A nanobody against a Eubacteriales cation transporter

The target was a cation transporter from Eubacteriales, possibly a single domain of it.

Target sequence: MIFISKASVYFSLKHPEDQRNCEEIKRNLDSIPGVISVSISRDRDRVAVDYDTTGTGPDRLRNKLGECGCSIEAEHWQEHKM

Starting nanobody, numbered sequentially along the chain: QVQLQESGGGLVQAGGSLRLSCAASGTISNIDSMGWYRQAPGKEREFVAAISSSGRTNYADSVKGRFTISRDNAKNTVYLQMNSLKPEDTAVYYCAVRLRLSSDKEYFTYWGQGTQVTVSS

Co-folded model of the target and the binder:
């Protein structure tokens, strides 16, 4: 039996005008095993990550954003089953 | 929109106690749980304690027996009583409020700004 589990997490960032280079943030998140895609909003205040739950999770992704200087106000998590 | 106000952090000697408070305000319906996480420098944010809307509590093994979580439903406030504090409890403590959406496969979590707890030897 093959178990495939995907999830999405949407981070709302504090002080979005202090955002680092979006390309650098995407590159750092993309380097995490299990990350499928990374999107950053036009206003640079939201980061969306689609990922494989067997490889990573919201805690690791949140910590990586913190290392990039991002402060998290809220996160919206959604599990997907395929 | 939910706003969280944390208080109660500070500097304390080992063996001492602190009580953290976090008041939630704004449009706060469907709160699934309220709780506390902590993050020490160079480490990942880790779960400390949570209390559900029904009053069920859950604790990390490292704090069980020393920390007690409680809530005041009328004030939408969660408290963390921290006793027998150790230097390894030093961290920024974040309040977290989770709102349940239409299913258990989708939630929003709001994070406080954090309050520093420093335990000196």
């Amino acid at each position: 039996m093959i178990f495939i589990s995907k999830a999405s997490v949407y981070f709302s960032l504090k002080h979005p005008e202090d955002q680092r280079n979006c390309e650098e943030i995407k590159r750092n998140l993309d380097s995490i095993p299990g990350v499928i895609s990374v999107s950053i909003s036009r206003d640079r205040d939201r980061v969306a990550v689609d990922y494989d739950t067997t490889g990573t999770g919201p805690d690791r992704l949140r910590n990586k954003l913190g290392e990039c200087g991002c402060s998290i106000e809220a996160e919206h998590w959604q599990e997907h089953k395929m | 929109q939910v706003q969280l106000q944390e208080s109660g952090g500070g500097l304390v000697q080992a063996g001492g106690s602190l009580r953290l408070s976090c008041a939630a305000s704004g449009t706060i319906s469907n709160i699934d749980s309220m709780g506390w996480y902590r993050q020490a420098p160079g480490k990942e944010r880790e779960f400390v304690a949570a209390i559900s809307s029904s009053g069920r509590t859950n604790y990390a093994d490292s704090v069980k027996g020393r920390f007690t979580i409680s809530r005041d439903n009328a004030k939408n406030t969660v408290y963390l009583q921290m006793n027998s504090l150790k230097p390894e409890d030093t961290a920024v403590y974040y309040c977290a409020v989770r709102l349940r959406l239409s299913s258990d496969k989708e939630y929003f979590t709001y994070w406080g700004q954090g309050t520093q707890v420093t335990v000196s030897s």

All structures and binding outcomes here were computed rather than measured.

The first step was E106S in the binder's CDR3 loop, where the glutamate hydrogen-bonded to target H76 and packed against H76 and Q78. Predicted binding was reduced, and the starting nanobody remained the best design so far. The variant could not be placed confidently on the target. Serine may be too short to reach the partners that glutamate had.

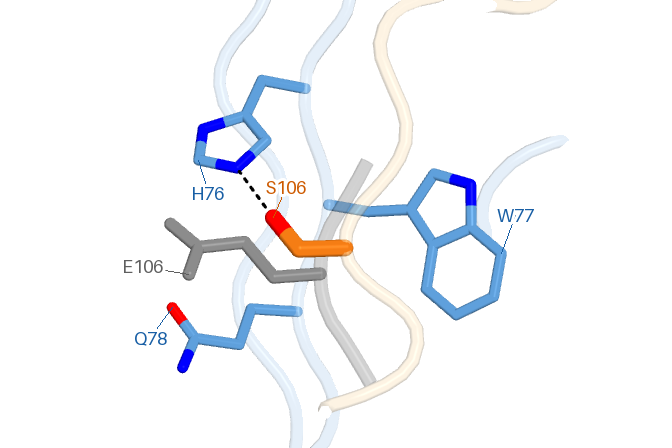
E106S beside target H76, W77 and Q78, with the old side chain in gray, the new one in orange and target residues in blue. The close-ups each come from a single predicted structure, whose polar contacts are dashed; the text counts only contacts that most of the models share.

E106G removed the same side chain entirely, along with the atoms that met target H76 and Q78. This also reduced predicted binding and left the binding mode uncertain. Glycine offers no side-chain contacts, and its flexibility may have loosened the loop.

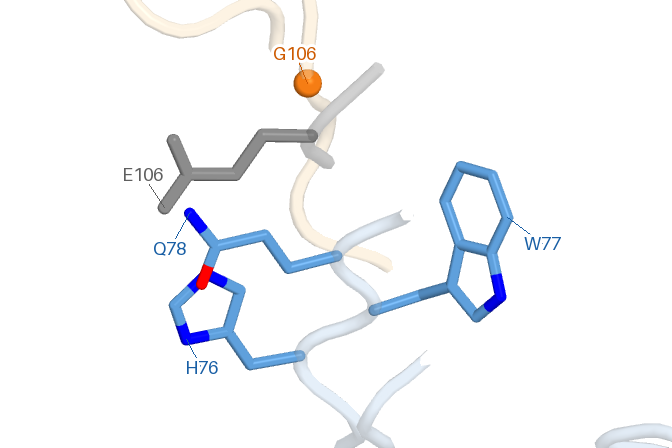
E106G laid onto the earlier design's pose, with target H76, W77 and Q78.

Y107Q changed the neighboring CDR3 residue, which packed on target W77 and shared a backbone hydrogen bond with it. Predicted binding fell, and no reliable complex emerged. Glutamine can make the same backbone bond, so the likelier loss was the aromatic ring against the tryptophan.

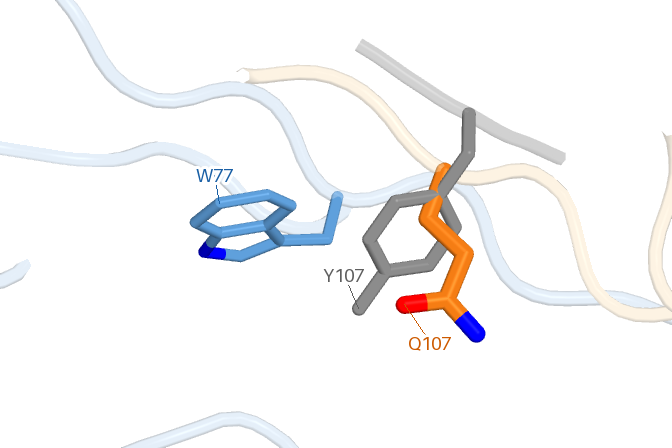
Y107Q beside target W77.

Earlier in CDR3, L101Y replaced a leucine that rested against target H76. The result was reduced predicted binding, with no dependable placement of the nanobody. The larger, more rigid tyrosine may not have fitted, although there were no trustworthy contacts to confirm this.

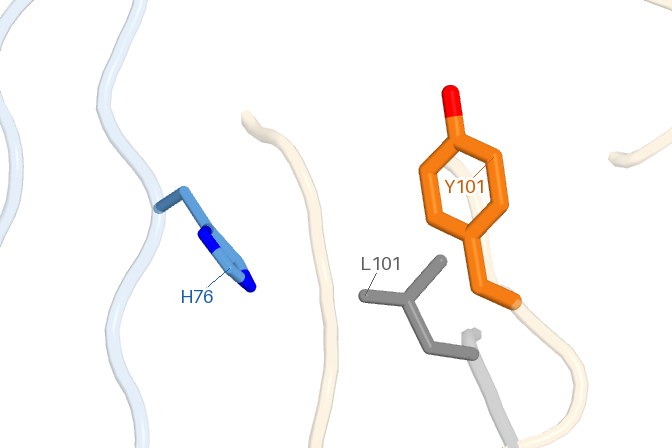
L101Y beside target H76.

Y107V returned to the binder tyrosine lying on target W77. Predicted binding was reduced, and the model did not settle on a convincing arrangement. Valine is hydrophobic and suits extended backbones, but it probably covers too little of a tryptophan ring.

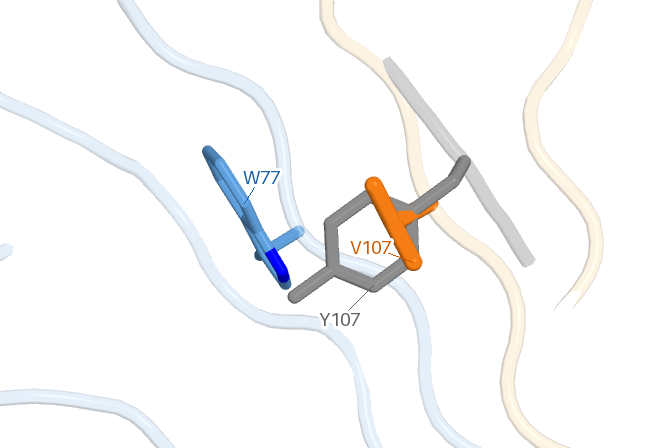
Y107V beside target W77.

Y107I put a somewhat larger branched side chain in place of that ring, again facing target W77. It too reduced predicted binding and left the complex poorly defined. Together with the valine result, this suggested that hydrophobicity alone could not replace the flat surface of tyrosine.

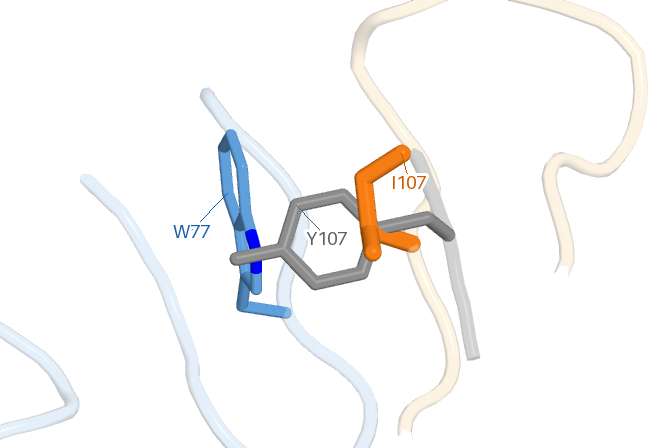
Y107I beside target W77.

F108K exchanged a CDR3 phenylalanine, packed on target H76, for a lysine. Predicted binding dropped, and the nanobody's position became uncertain. A charged group is costly to shield from water, which may explain why lysine was a poor substitute for a nonpolar contact. With every mutation up to this point set aside, the starting nanobody was still the best design so far.

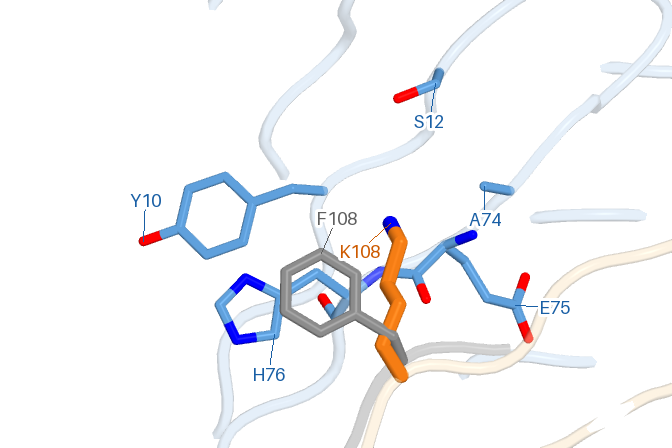
F108K laid onto the earlier design's pose, with target Y10, S12, A74, E75 and H76.

D104Y altered a CDR3 aspartate that only grazed target W77. Predicted binding improved, and this became the best design so far. The new tyrosine packed on target K81, while binder K105 gained packing against target W77. An aromatic ring can lie along the hydrocarbon part of a lysine, so the mutation probably added useful surface where little was being given up.

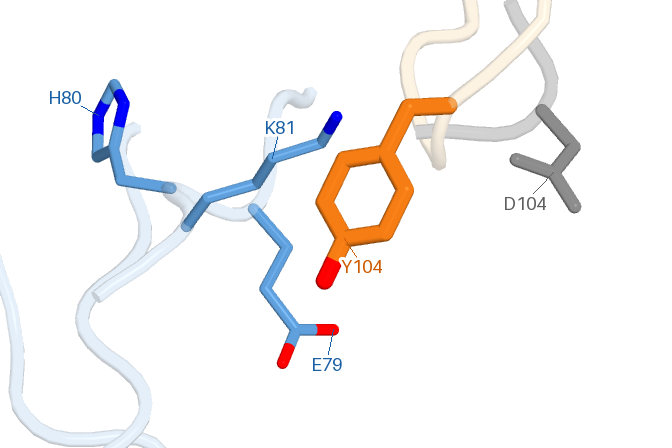
D104Y beside target E79, H80 and K81.

With Y104 in place, Y110F removed the hydroxyl from a CDR3 tyrosine that lightly brushed target E73 and A74. Predicted binding was greatly reduced, and the mutation was dropped. No credible binding mode remained. Such faint contacts do not explain so large an effect; the hydroxyl may instead have helped to hold the binder's loop in shape.

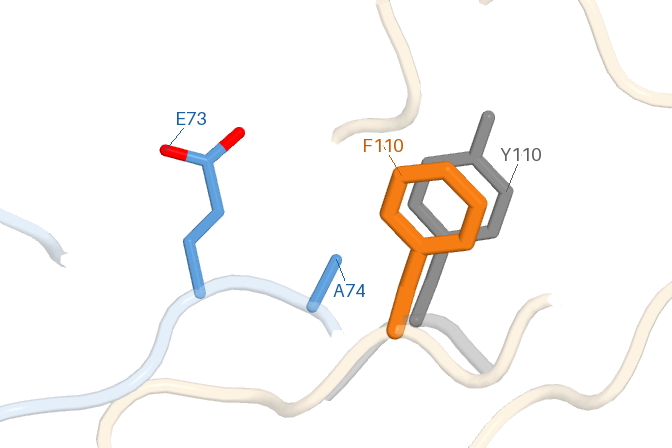
Y110F beside target E73 and A74.

T109R changed a CDR3 threonine whose contact with the target was a backbone hydrogen bond to E75. This improved predicted binding, and the best design so far now carried D104Y+T109R. The arginine kept the backbone bond, formed salt bridges with target D59 and E75, and packed on E75 and W77. Binder R98 also gained packing on target W77, whereas binder L101, K105 and F108 lost packing on target H76, W77 and A74, respectively. Reaching two acidic residues with one long, positive side chain apparently outweighed those losses and the like charge of nearby target R62.

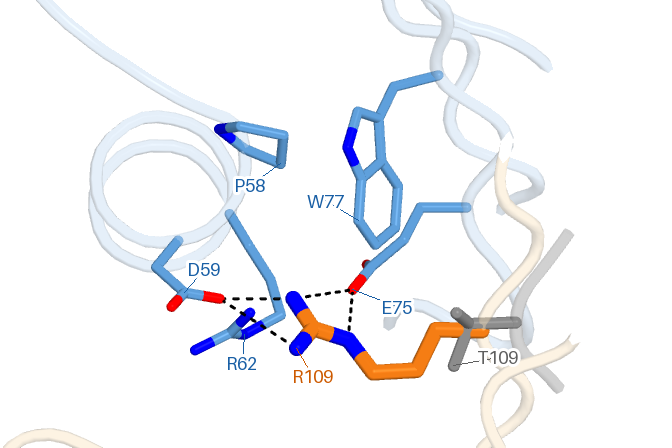
T109R beside target P58, D59, R62, E75 and W77.

On this background, E106L replaced the glutamate that still hydrogen-bonded to target H76 and packed on H76 and Q78. Predicted binding was sharply reduced, so the glutamate stayed. Leucine kept the packing on Q78 but lost both interactions with H76. Binder Y104 also came away from target E79 and K81, though framework R45 gained packing on target R62. Bulk alone seemed insufficient without a polar tip to engage the histidine.

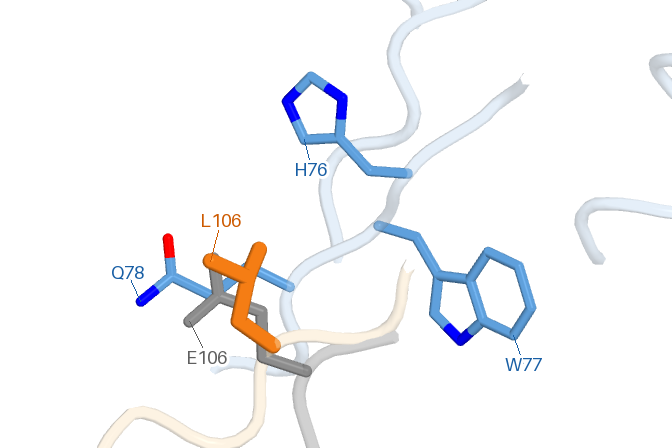
E106L beside target H76, W77 and Q78.

R98M swapped the CDR3 arginine that packed on target W77 for a long, uncharged side chain. Predicted binding declined, and R98 was retained. Methionine still touched W77, and binder R45 gained packing on target R62, but binder Y104 lost its packing on target E79 and K81, as did binder K105 on E79. Arginine may have helped position the loop, or its charge may have favored the tryptophan ring.

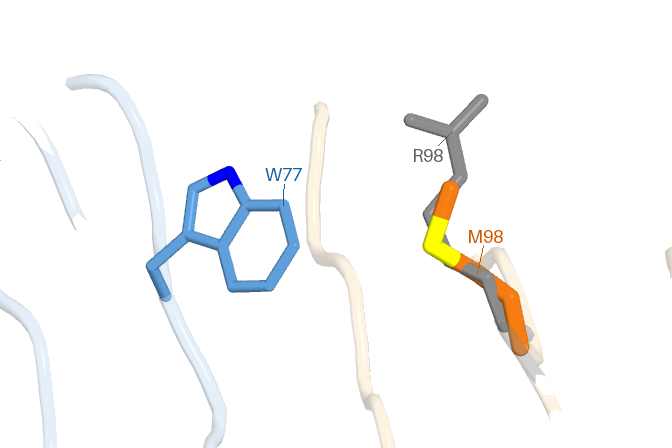
R98M beside target W77.

E106D shortened the binder's glutamate by one carbon, keeping the charge that faced target H76 and Q78. A large reduction in predicted binding followed, with no well-supported complex, and the mutation was discarded. Taken with serine, glycine and leucine, this suggested that the position needed both the reach of glutamate and its hydrogen-bonding end.

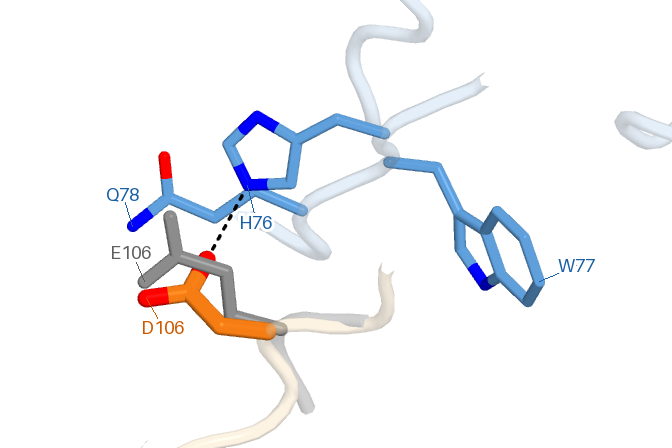
E106D beside target H76, W77 and Q78.

F108V put a small branched side chain in place of the binder phenylalanine packed on target H76. Predicted binding improved, and the mutation joined Y104 and R109 in the best design so far. Valine kept the contact with H76, and binder L101 regained its own, while binder Y104 lost packing on target E79. Unlike the lysine tried earlier, valine kept the site nonpolar. Its smaller size may have made room for L101, and its branching may have favored an extended backbone.

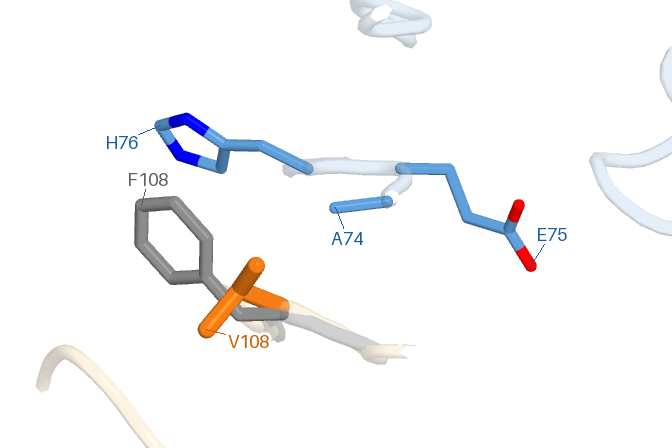
F108V beside target A74, E75 and H76.

Y107R placed an arginine where the binder tyrosine packed on target W77 and hydrogen-bonded to its backbone. Predicted binding was much reduced, so the tyrosine was kept. Arginine preserved both contacts, but binder R98 lost its packing on W77. A further positive charge near binder R98 and R109 may have disturbed the group around the tryptophan. As with glutamine, valine and isoleucine, the common loss was the aromatic ring.

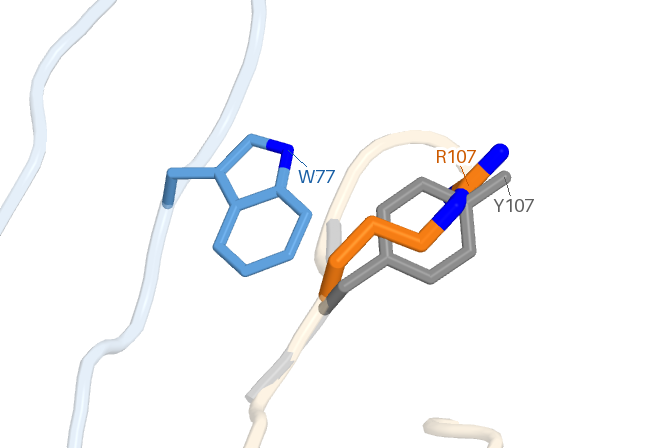
Y107R beside target W77.

R109H replaced the binder arginine that formed salt bridges with target D59 and E75, packed on E75 and W77, and shared a backbone bond with E75. Predicted binding fell steeply, and R109 stayed. The variant had no trustworthy position on the target. Histidine is shorter and mostly neutral, so it probably could not bridge the two acids.

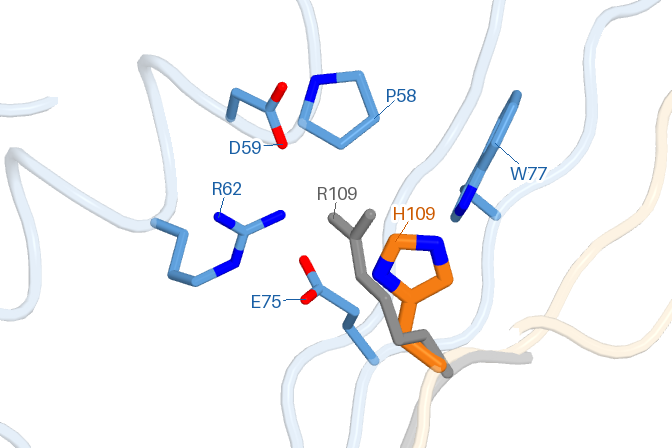
R109H beside target P58, D59, R62, E75 and W77.

R109N put a neutral amide in place of that same arginine and its links to target D59 and E75. Here too predicted binding was greatly reduced, and the mutation was not kept. Asparagine preserved the backbone bond and the packing on E75 and W77, and it made another hydrogen bond to E75, but both salt bridges were gone. Since threonine, histidine and asparagine all fared less well than arginine, a long reach and a positive charge were probably what counted.

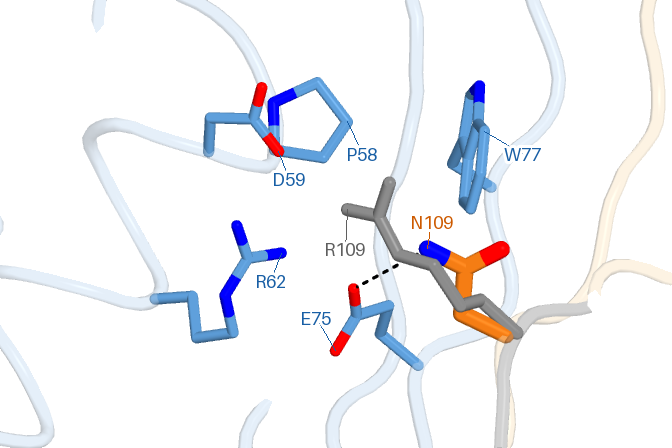
R109N beside target P58, D59, R62, E75 and W77.

The best design overall carried D104Y+F108V+T109R. Its predicted binding was greatly improved over the starting nanobody, although the modelled interface was only moderately confident.

Final sequence: QVQLQESGGGLVQAGGSLRLSCAASGTISNIDSMGWYRQAPGKEREFVAAISSSGRTNYADSVKGRFTISRDNAKNTVYLQMNSLKPEDTAVYYCAVRLRLSSYKEYVRYWGQGTQVTVSS

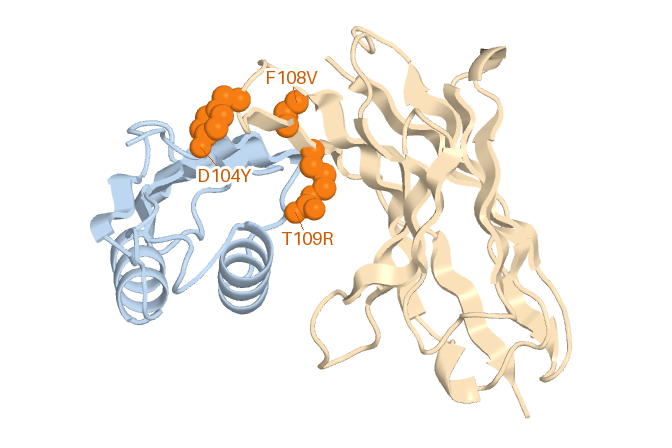
The whole final complex, with the target in pale blue, the binder in pale orange and the side chains that differ from the start as orange spheres.

For this target, the predictions favor an extended stretch of binder running along the strand from E73 to E79. Backbone hydrogen bonds paired binder K105, Y107, R109 and W111 with target E79, W77, E75 and E73, respectively. Binder K105 also formed a salt bridge with target E79, and framework E44 and W111 touched the target helix at N63 and R62, though these three binder positions were never varied.

Around target H76, the predictions favor glutamate at binder position 106 for its hydrogen bond, leucine at 101 and a compact nonpolar residue such as valine at 108. Around target W77, they favor tyrosine at 107 and arginine at 98. Arginine is preferred at 109, where it reaches target D59 and E75, and tyrosine at 104, against target K81, and at 110, beside target A74.

They disfavor shortening E106 or making it nonpolar, removing the ring at 107, and giving up the long, positive side chains at 98 and 109. Tyrosine at 101, lysine at 108 and loss of the Y110 hydroxyl were also predicted to weaken binding.